Antibody Fv design against regulatory protein RecX

The binder covers a mostly helical surface of RecX, rich in arginine and lysine and interrupted by a short loop. All structures and binding outcomes here are computed, and none has been tested by experiment.

Target sequence: MADEVLSRFEEVGLINDSAFADAWVESRHHGRGLARRALARELRTKGVDSALIDEAVAQLDSEQEEATARELVARKLRSTRGLDRDKRLRRLAGMLARKGYPEGMALRVVRQALEGEDTEGLEDEGY

Starting Fv: VH: QVQLVQSGAEVKKPGSSVKVSCKASGYIFKGYEINWVRQAPGQGLEWMGRVNPLFDSLDYAEKFKKRVTITADKSTSTAYMELSSLRSEDTAVYYCARNDDDGDAPGYWGQGTLVTVSS VL: EIVLTQSPDFQSVTPKEKVTITCSANSAVLHIYWYQQKPDQSPKLWVHGNTNLESGVPSRFSGSGSGTDFTLTINSLEAEDAATYYCHHVGSKSDTFGGGTKVEIK

Modelled complex:
């Protein structure tokens, strides 16, 4: 659905760059978890003017980005089990980095998730 | 759009060193690990090591740990693998490989660099 | 240290027939990745995390298994599937590849 709307904008060209940028931000942030930095980079690649990019990504604030970052980490947390803690931290932080999240936020979110898993692991592990 | 372009083939004498470059483009370089994998003629794949450009951290296969140096230059988006004290059995195609989009395993591979070690 | 043993090393299979490739680990692992490599080409990631086909991989391929035993299956071999297939384990400090299974069209 969101991908169909984006395809339609691309087909008819960028007649309304503001509407295209807004749709892009909505689709890619909620669908792929991209942070403002990555969204801006993608919009520049599509040829959108920098002022319109800034307006579109301003729809997201740091609290929304952090909430999405936490959700992304929660989804991937289990798939990194079996690796030692340092490796898990690097994998999870790398995922957030490639989605454009600031390093400080990324490291904080990942450390909190691993600490939370340790607490839940103690509660969830029978025997 | 993700591309890894490696340096050209090299012919080396035993005892020397080789440094293979891997120029990355089309993605956020520091967001993905770069692995090095080699393949001797007619043989299987052999993992040598990796670098994580975000943390500048390294993992080396025990077999190569004393002879291989892997580095990453974030300013040029280029990874390097240097293998020293070359022997004839080091003749192989050397690949760099960026982890896949999920970051779990090598997913985008360079074209390979043939290193021939002969006297 | 994880060691992956693939079987068979080689098989020659009539078109449209089933191909089964096994990968056994010397101790339990959570995830195995499969690669396809054609002559004079770089390897391609084919199956992600035991069972997930990479984009563009035909649905005739499937991955299965857990613990120490993993399988890659081609349920109806096509000519373009002739290649060498490798299983791969990603560890915390080191990775390993299986020895490879070469599949040819009879």
């Amino acid at each position: 659905m969101a991908d169909e709307v984006l395809s339609r904008f691309e087909e008819v060209g960028l007649i309304n760059d503001s509407a295209f940028a807004d749709a892009w931000v909505e689709s890619r942030h909620h669908g792929r978890g991209l942070a403002r930095r990555a969204l801006a980079r993608e919009l520049r690649t599509k040829g959108v003017d920098s002022a319109l990019i800034d307006e579109a990504v301003a729809q997201l604030d740091s609290e929304q980005e952090e909430a999405t970052a936490r959700e992304l980490v929660a989804r991937k947390l289990r798939s990194t089990r079996g690796l030692d803690r340092d490796k898990r931290l690097r994998r999870l932080a790398g995922m957030l980095a490639r989605k454009g999240y600031p390093e400080g936020m990324a490291l904080r979110v990942v450390r909190q998730a691993l600490e939370g898993e340790d607490t839940e692991g103690l509660e969830d592990e029978g025997y | 759009q993700v591309q890894l372009v490696q340096s050209g083939a090299e012919v080396k004498k035993p005892g020397s060193s080789v440094k293979v470059s891997c120029k990355a483009s089309g993605y956020i370089f520091k967001g993905y690990e770069i692995n090095w994998v080699r393949q001797a003629p007619g043989q299987g794949l052999e993992w040598m090591g990796r670098v994580n450009p975000l943390f500048d951290s390294l993992d080396y296969a025990e077999k190569f740990k004393k002879r291989v140096t892997i580095t990453a230059d974030k300013s040029t988006s280029t990874a390097y693998m240097e293998l020293s004290s070359l022997r004839s059995e080091d003749t192989a195609v050397y690949y760099c490989a960026r982890n896949d989009d999920d970051g779990d395993a090598p997913g985008y591979w360079g074209q390979g660099t043939l290193v021939t070690v002969s006297s | 240290e994880i060691v992956l043993t693939q079987s068979p090393d080689f098989q020659s299979v009539t078109p449209k027939e089933k191909v089964t490739i096994t990968c056994s680990a010397n101790s339990a692992v959570l995830h195995i990745y499969w690669y396809q490599q054609k002559p004079d080409q770089s390897p391609k990631l084919w199956v992600h995390g035991n069972t997930n086909l990479e984009s563009g991989v035909p649905s005739r391929f499937s991955g299965s298994g857990s613990g120490t035993d993993f399988t890659l299956t081609i349920n109806s071999l096509e000519a373009e599937d002739a290649a060498t297939y490798y299983c791969h384990h990603v560890g915390s400090k080191s990775d390993t590849f299986g020895g490879g299974t070469k599949v040819e069209i009879k």

Heavy-chain residues carry the prefix H:, light-chain residues carry L:, and unprefixed residues belong to RecX. Numbering runs sequentially along each chain and follows no antibody scheme. Each mutant is made from the baseline, meaning the best design so far, and is compared with it.

1. In this model, changing L:Gly91 to Glu appears to leave the binder far worse at binding RecX. The glycine, in CDR-L3, only grazes Leu83 and Lys87. Glutamate might seem a natural partner for that lysine, but the mutant cannot be placed reliably on the target, so its contacts are unknown. There may be no room for a side chain here, or the loop may need a backbone shape that glycine allows. The starting design remains the baseline.

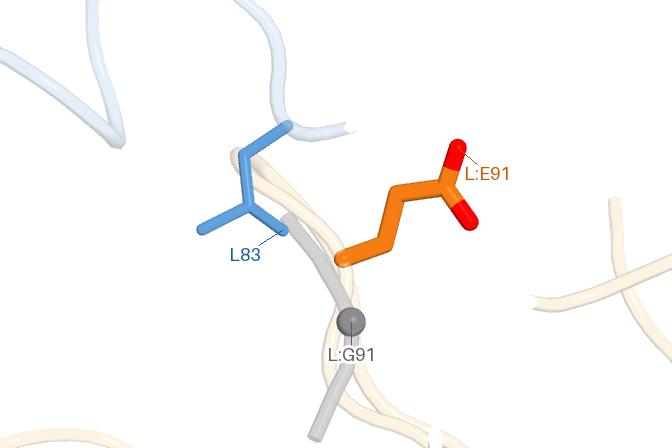
L:Gly91 to Glu beside Leu83, with the old side chain gray, the new one orange and target residues blue. Here and below, any dashes link polar atoms that lie close in one sampled model; only those that persist from model to model count as bonds in the text.

2. The H:Asp104 to Gly mutation is predicted to compromise affinity severely. In the baseline, this CDR-H3 aspartate forms salt bridges with Lys76 and Arg91, along with a backbone hydrogen bond to Arg91. The mutant has no dependable modelled position. Glycine removes the carboxylate that pairs with these basic residues and makes the loop more flexible, either of which could account for the loss. The aspartate stays.

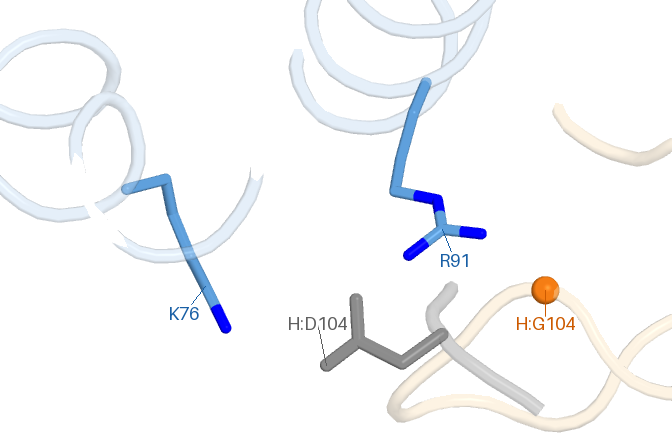
H:Asp104 to Gly, shown with Lys76 and Arg91.

3. Relative to the baseline, H:Asp102 to Ser probably binds about the same. Aspartate and serine both make backbone hydrogen bonds with Lys76 and Arg98 from this CDR-H3 position. Those bonds survive without the negative charge, which suggests that even on a basic surface some acidic residues contribute little through their carboxylate. With no predicted gain, the change is not carried forward.

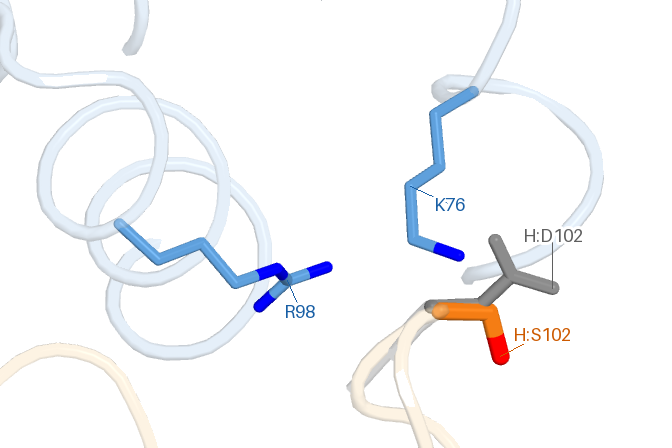
H:Asp102 to Ser, shown with Lys76 and Arg98.

4. With H:Phe55 changed to Val, the predicted grip on RecX loosens sharply. The CDR-H2 phenylalanine lies against Leu89, Arg90, Ala93 and Leu107, a patch of nonpolar side chains and arginine stem. The model finds no convincing arrangement for the valine mutant. Valine is also hydrophobic, but it is probably too short to cover the surface that the flat ring spans. Phenylalanine is kept.

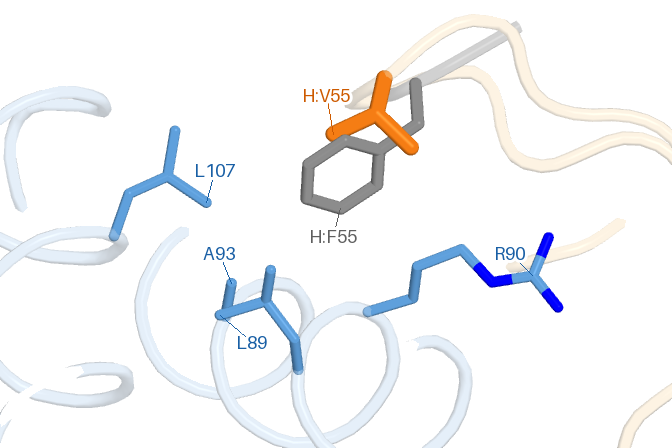
H:Phe55 to Val, shown with Leu89, Arg90, Ala93 and Leu107.

5. Changing L:Gly91 to Asn appears, in the model, to make the Fv a much poorer binder. The glycine's light touch on Leu83 and Lys87 again gives way to an uncertain complex. Asparagine is neutral and shorter than glutamate, so charge alone cannot explain both results. Tight space or a need for glycine's backbone freedom fits both, and the baseline is unchanged.

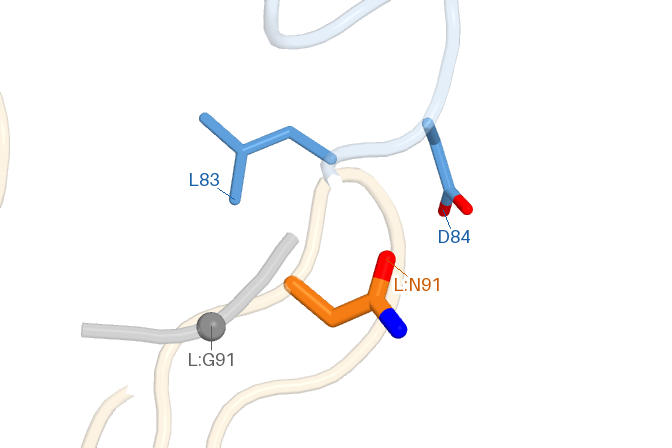
L:Gly91 to Asn, shown with Leu83 and Asp84.

6. The H:Asp101 to Trp mutation greatly reduces computed affinity. The aspartate's contact from CDR-H3 is a backbone hydrogen bond to Arg98, and the mutant's placement is too doubtful to show what becomes of it. That contact alone does not explain so large an effect. The bulky indole may disturb the loop, or the lost charge may matter near this basic surface. The change is dropped.

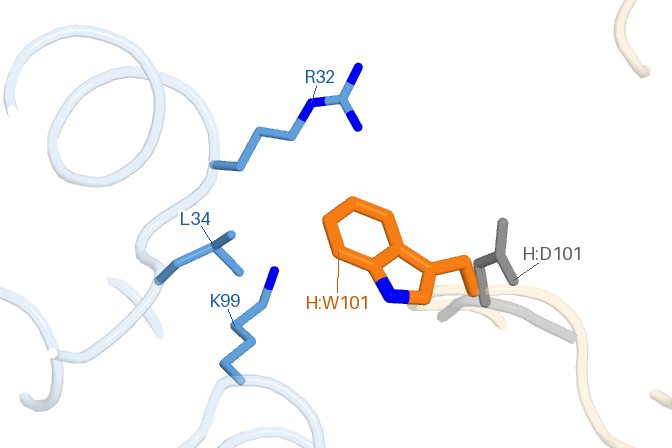
H:Asp101 to Trp, shown with Arg32, Leu34 and Lys99.

7. Compared with the baseline, H:Leu54 to Val is expected to bind far worse. This CDR-H2 leucine rests on Ala93 and Ala97, whose small side chains leave an exposed nonpolar stretch of helix. No trustworthy complex emerges for the mutant. Valine is shorter and branches nearer the backbone, so it may fail to reach the alanines or may alter the loop. Leucine remains.

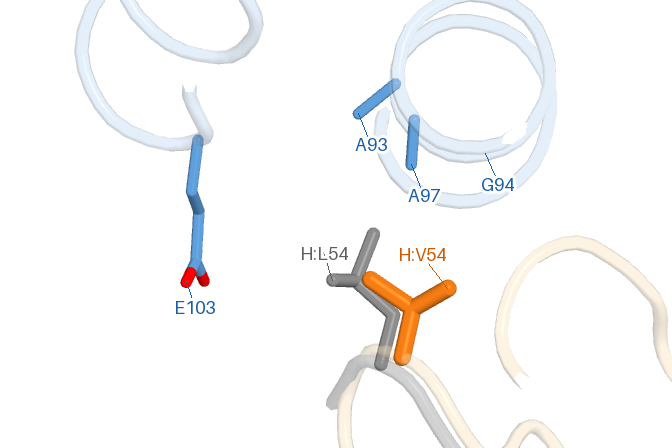
H:Leu54 to Val, shown with Ala93, Gly94, Ala97 and Glu103.

8. The modelled grip of the H:Lys30 to Ile mutant loosens. The CDR-H1 lysine forms a salt bridge with Glu103, an acidic residue beside the basic patch. Isoleucine cannot make that pairing, which plausibly explains the decline, although the mutant's position on RecX is unresolved. The baseline keeps its lysine.

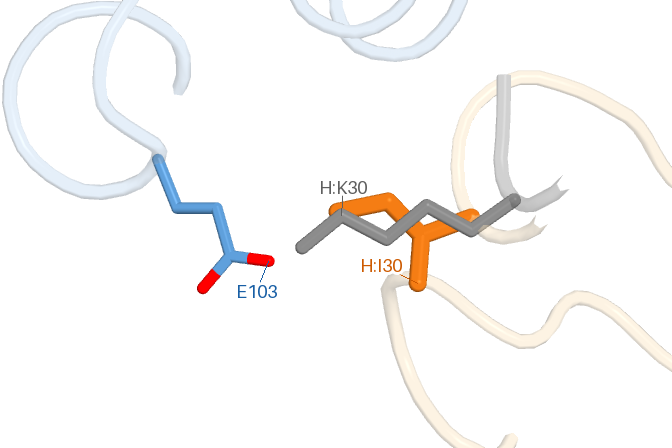
H:Lys30 to Ile, shown with Glu103.

9. In this model, H:Asp101 to Ala together with H:Asp104 to Trp appears to leave the binder far worse at binding. The aspartates supply a backbone hydrogen bond to Arg98 and the salt bridges with Lys76 and Arg91, respectively, and the double mutant settles into no reliable arrangement. Less negative charge and more bulk in CDR-H3 are both possible causes, and the loss cannot be assigned to either change. Neither is adopted.

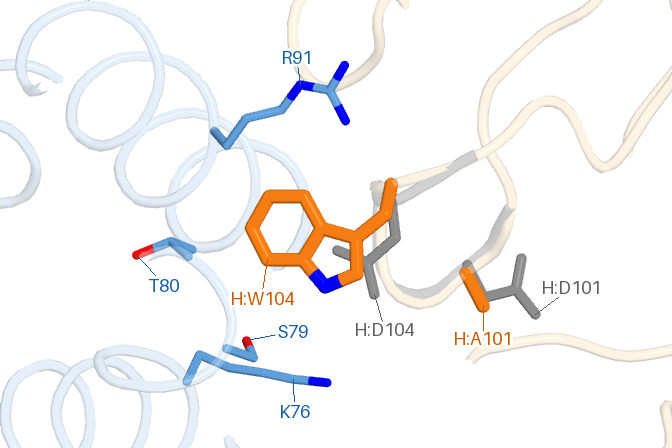
H:Asp101 to Ala and H:Asp104 to Trp, shown with Lys76, Ser79, Thr80 and Arg91.

10. The H:Asp101 to Glu mutation leaves predicted affinity about where it is. Glutamate keeps both the backbone hydrogen bond to Arg98 and the negative charge. Set beside the tryptophan and alanine mutants, this is consistent with a preference for an acid, though the first also adds bulk and the second carries another change. Aspartate stays in the baseline.

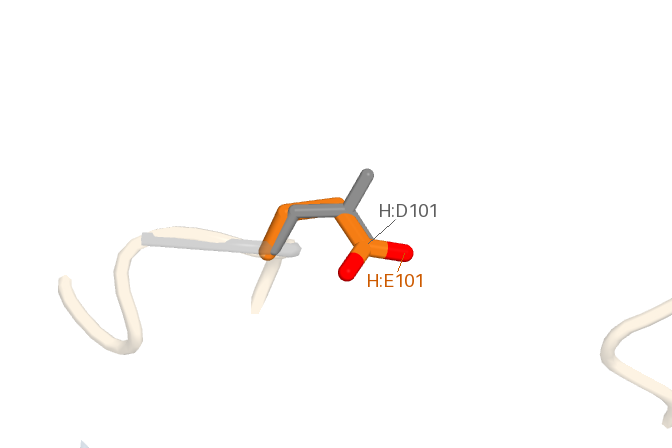
H:Asp101 to Glu, with no target residue near enough to be drawn.

11. Relative to the baseline, H:Leu54 to Lys probably binds much worse. The leucine's packing on Ala93 and Ala97 has no clear counterpart, because the mutant cannot be positioned with any certainty. Lysine has the length that valine lacks, but it brings a charge to a nonpolar spot. Together, the two mutants suggest that both the shape and the hydrophobicity of leucine matter in this baseline, which retains it.

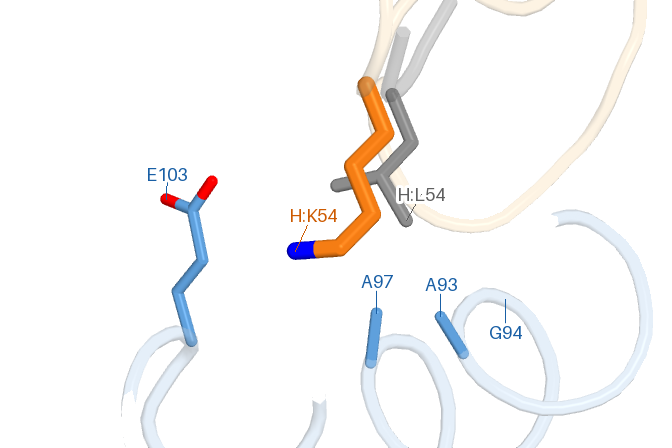
H:Leu54 to Lys, shown with Ala93, Gly94, Ala97 and Glu103.

12. With H:Asp104 to Glu and L:Leu30 to Gln, the predicted grip tightens. H:Glu104 keeps the salt bridge with Lys76 and the backbone hydrogen bond to Arg91, but now lies along Arg91 instead of pairing with its charge. In CDR-L1, the leucine only brushes Arg81 and Gly82, whereas the glutamine forms a hydrogen bond to the backbone of Gly82. A longer acid can offer packing as well as charge, and an amide suits the exposed backbone of a loop. Either or both could produce the gain, and both enter the new baseline.

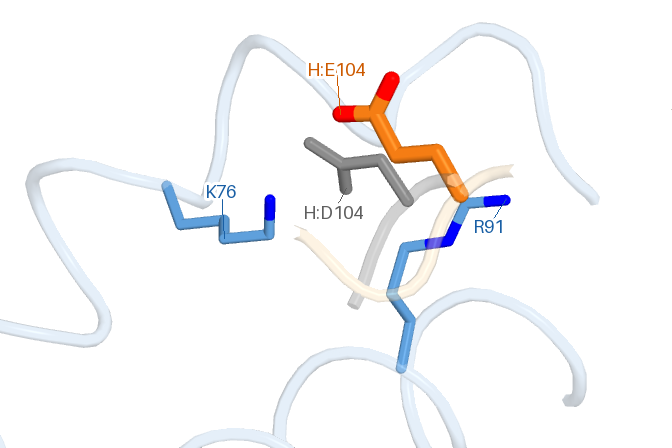
H:Asp104 to Glu, shown with Lys76 and Arg91.

13. Changing H:Asn52 to Asp appears to improve binding in the model. The CDR-H2 asparagine hardly reaches Arg90, while aspartate, nearly identical in shape, forms a salt bridge with it. Elsewhere, H:Ser57 loses its hydrogen bond to Arg90 and H:Ile28 its packing on Arg98. The new charge pair seems to outweigh these losses, and H:Asp52 joins the baseline.

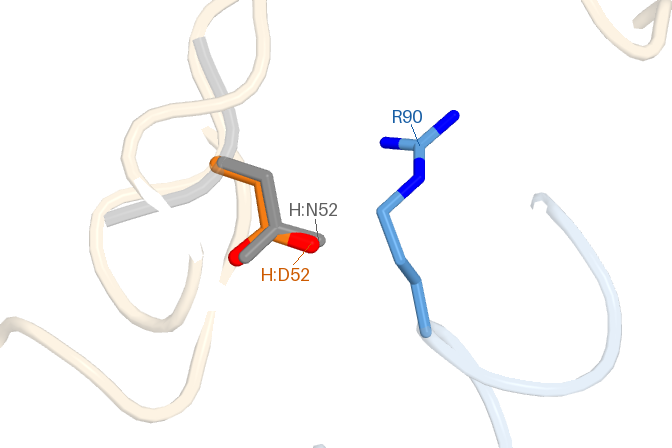
H:Asn52 to Asp, shown with Arg90.

14. The H:Gly31 to Leu mutation boosts predicted affinity. Leucine preserves the glycine's backbone hydrogen bond from CDR-H1 to Arg98 and adds packing against Ala97 and Arg98, probably filling space that glycine leaves empty. Other contacts shift as well: L:Gln30 comes to rest on Ser79, H:Leu54 leaves Ala97, and H:Phe55 leaves Leu89 and Ala93. The new leucine may be taking over part of the nonpolar role of CDR-H2. It is carried forward.

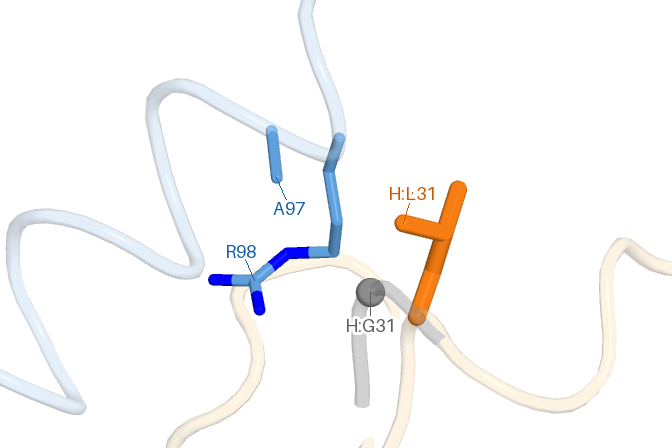
H:Gly31 to Leu, shown with Ala97 and Arg98.

15. Against this baseline, H:Tyr32 to Arg combined with H:Asp52 to His probably binds far worse. H:Arg32 lies against Arg98 as the tyrosine does, but brings a like charge close to it. H:His52 gives up the salt bridge with Arg90 and makes no lasting target contact. H:Leu31 and H:Asp102 lose their backbone hydrogen bonds to Arg98, and L:Gln30 leaves Ser79. In return, H:Phe55 gains packing on Ala93 and Gly94, and H:Ser57 recovers its hydrogen bond to Arg90. Repulsion and the lost charge pair are both plausible causes, but their shares cannot be separated. Neither change is kept.

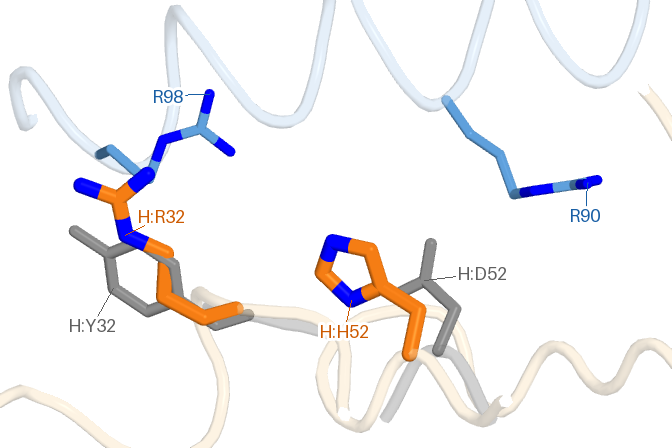
H:Tyr32 to Arg and H:Asp52 to His, shown with Arg90 and Arg98.

The best design overall is mutant 14, which carries H:Gly31 to Leu, H:Asn52 to Asp, H:Asp104 to Glu and L:Leu30 to Gln. It is predicted to bind far better than the starting Fv, and its interface is modelled with confidence.

Final Fv: VH: QVQLVQSGAEVKKPGSSVKVSCKASGYIFKLYEINWVRQAPGQGLEWMGRVDPLFDSLDYAEKFKKRVTITADKSTSTAYMELSSLRSEDTAVYYCARNDDDGEAPGYWGQGTLVTVSS VL: EIVLTQSPDFQSVTPKEKVTITCSANSAVQHIYWYQQKPDQSPKLWVHGNTNLESGVPSRFSGSGSGTDFTLTINSLEAEDAATYYCHHVGSKSDTFGGGTKVEIK

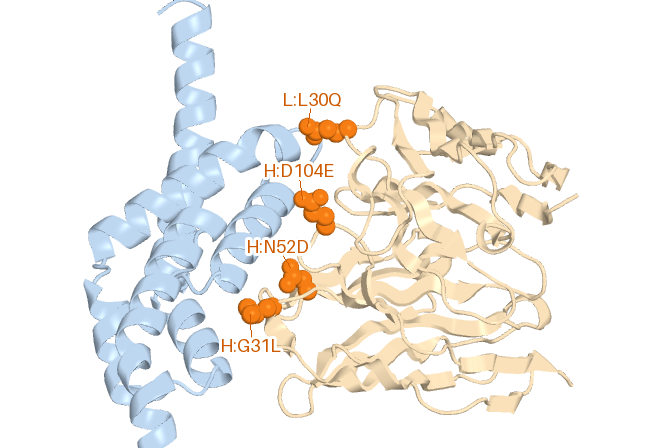
The whole final complex, with RecX pale blue, the binder pale orange and the side chains that differ from the start as orange spheres.

The predictions favor a binder that meets the basic helices of RecX with well-placed acids and nonpolar packing. In the final model, Arg90 pairs with H:Glu33, H:Asp52 and H:Asp59, Lys87 with H:Glu33, and Lys76 with H:Glu104. H:Phe55 lies on Arg90, H:Leu31 covers Ala97 and Arg98, and H:Tyr32 also rests on Arg98. At the target's loop, polar side chains appear to suit: L:Gln30 bonds to the backbone of Arg78 and Gly82, while L:Ser92 and L:Lys93 engage Asp84.

The predictions also favor keeping H:Leu54, H:Lys30, L:Gly91 and an acid at H:101, although these are tested only in the starting design and make no clear contact in the final one. H:102 tolerates serine in that starting design. The changes to avoid are shrinking H:Leu54 or H:Phe55, adding a side chain at L:91, putting tryptophan at H:101 and removing the acid at H:104. On the evidence of a combined mutant, the same caution applies to placing positive charge beside Arg98 while giving up the acid at H:52.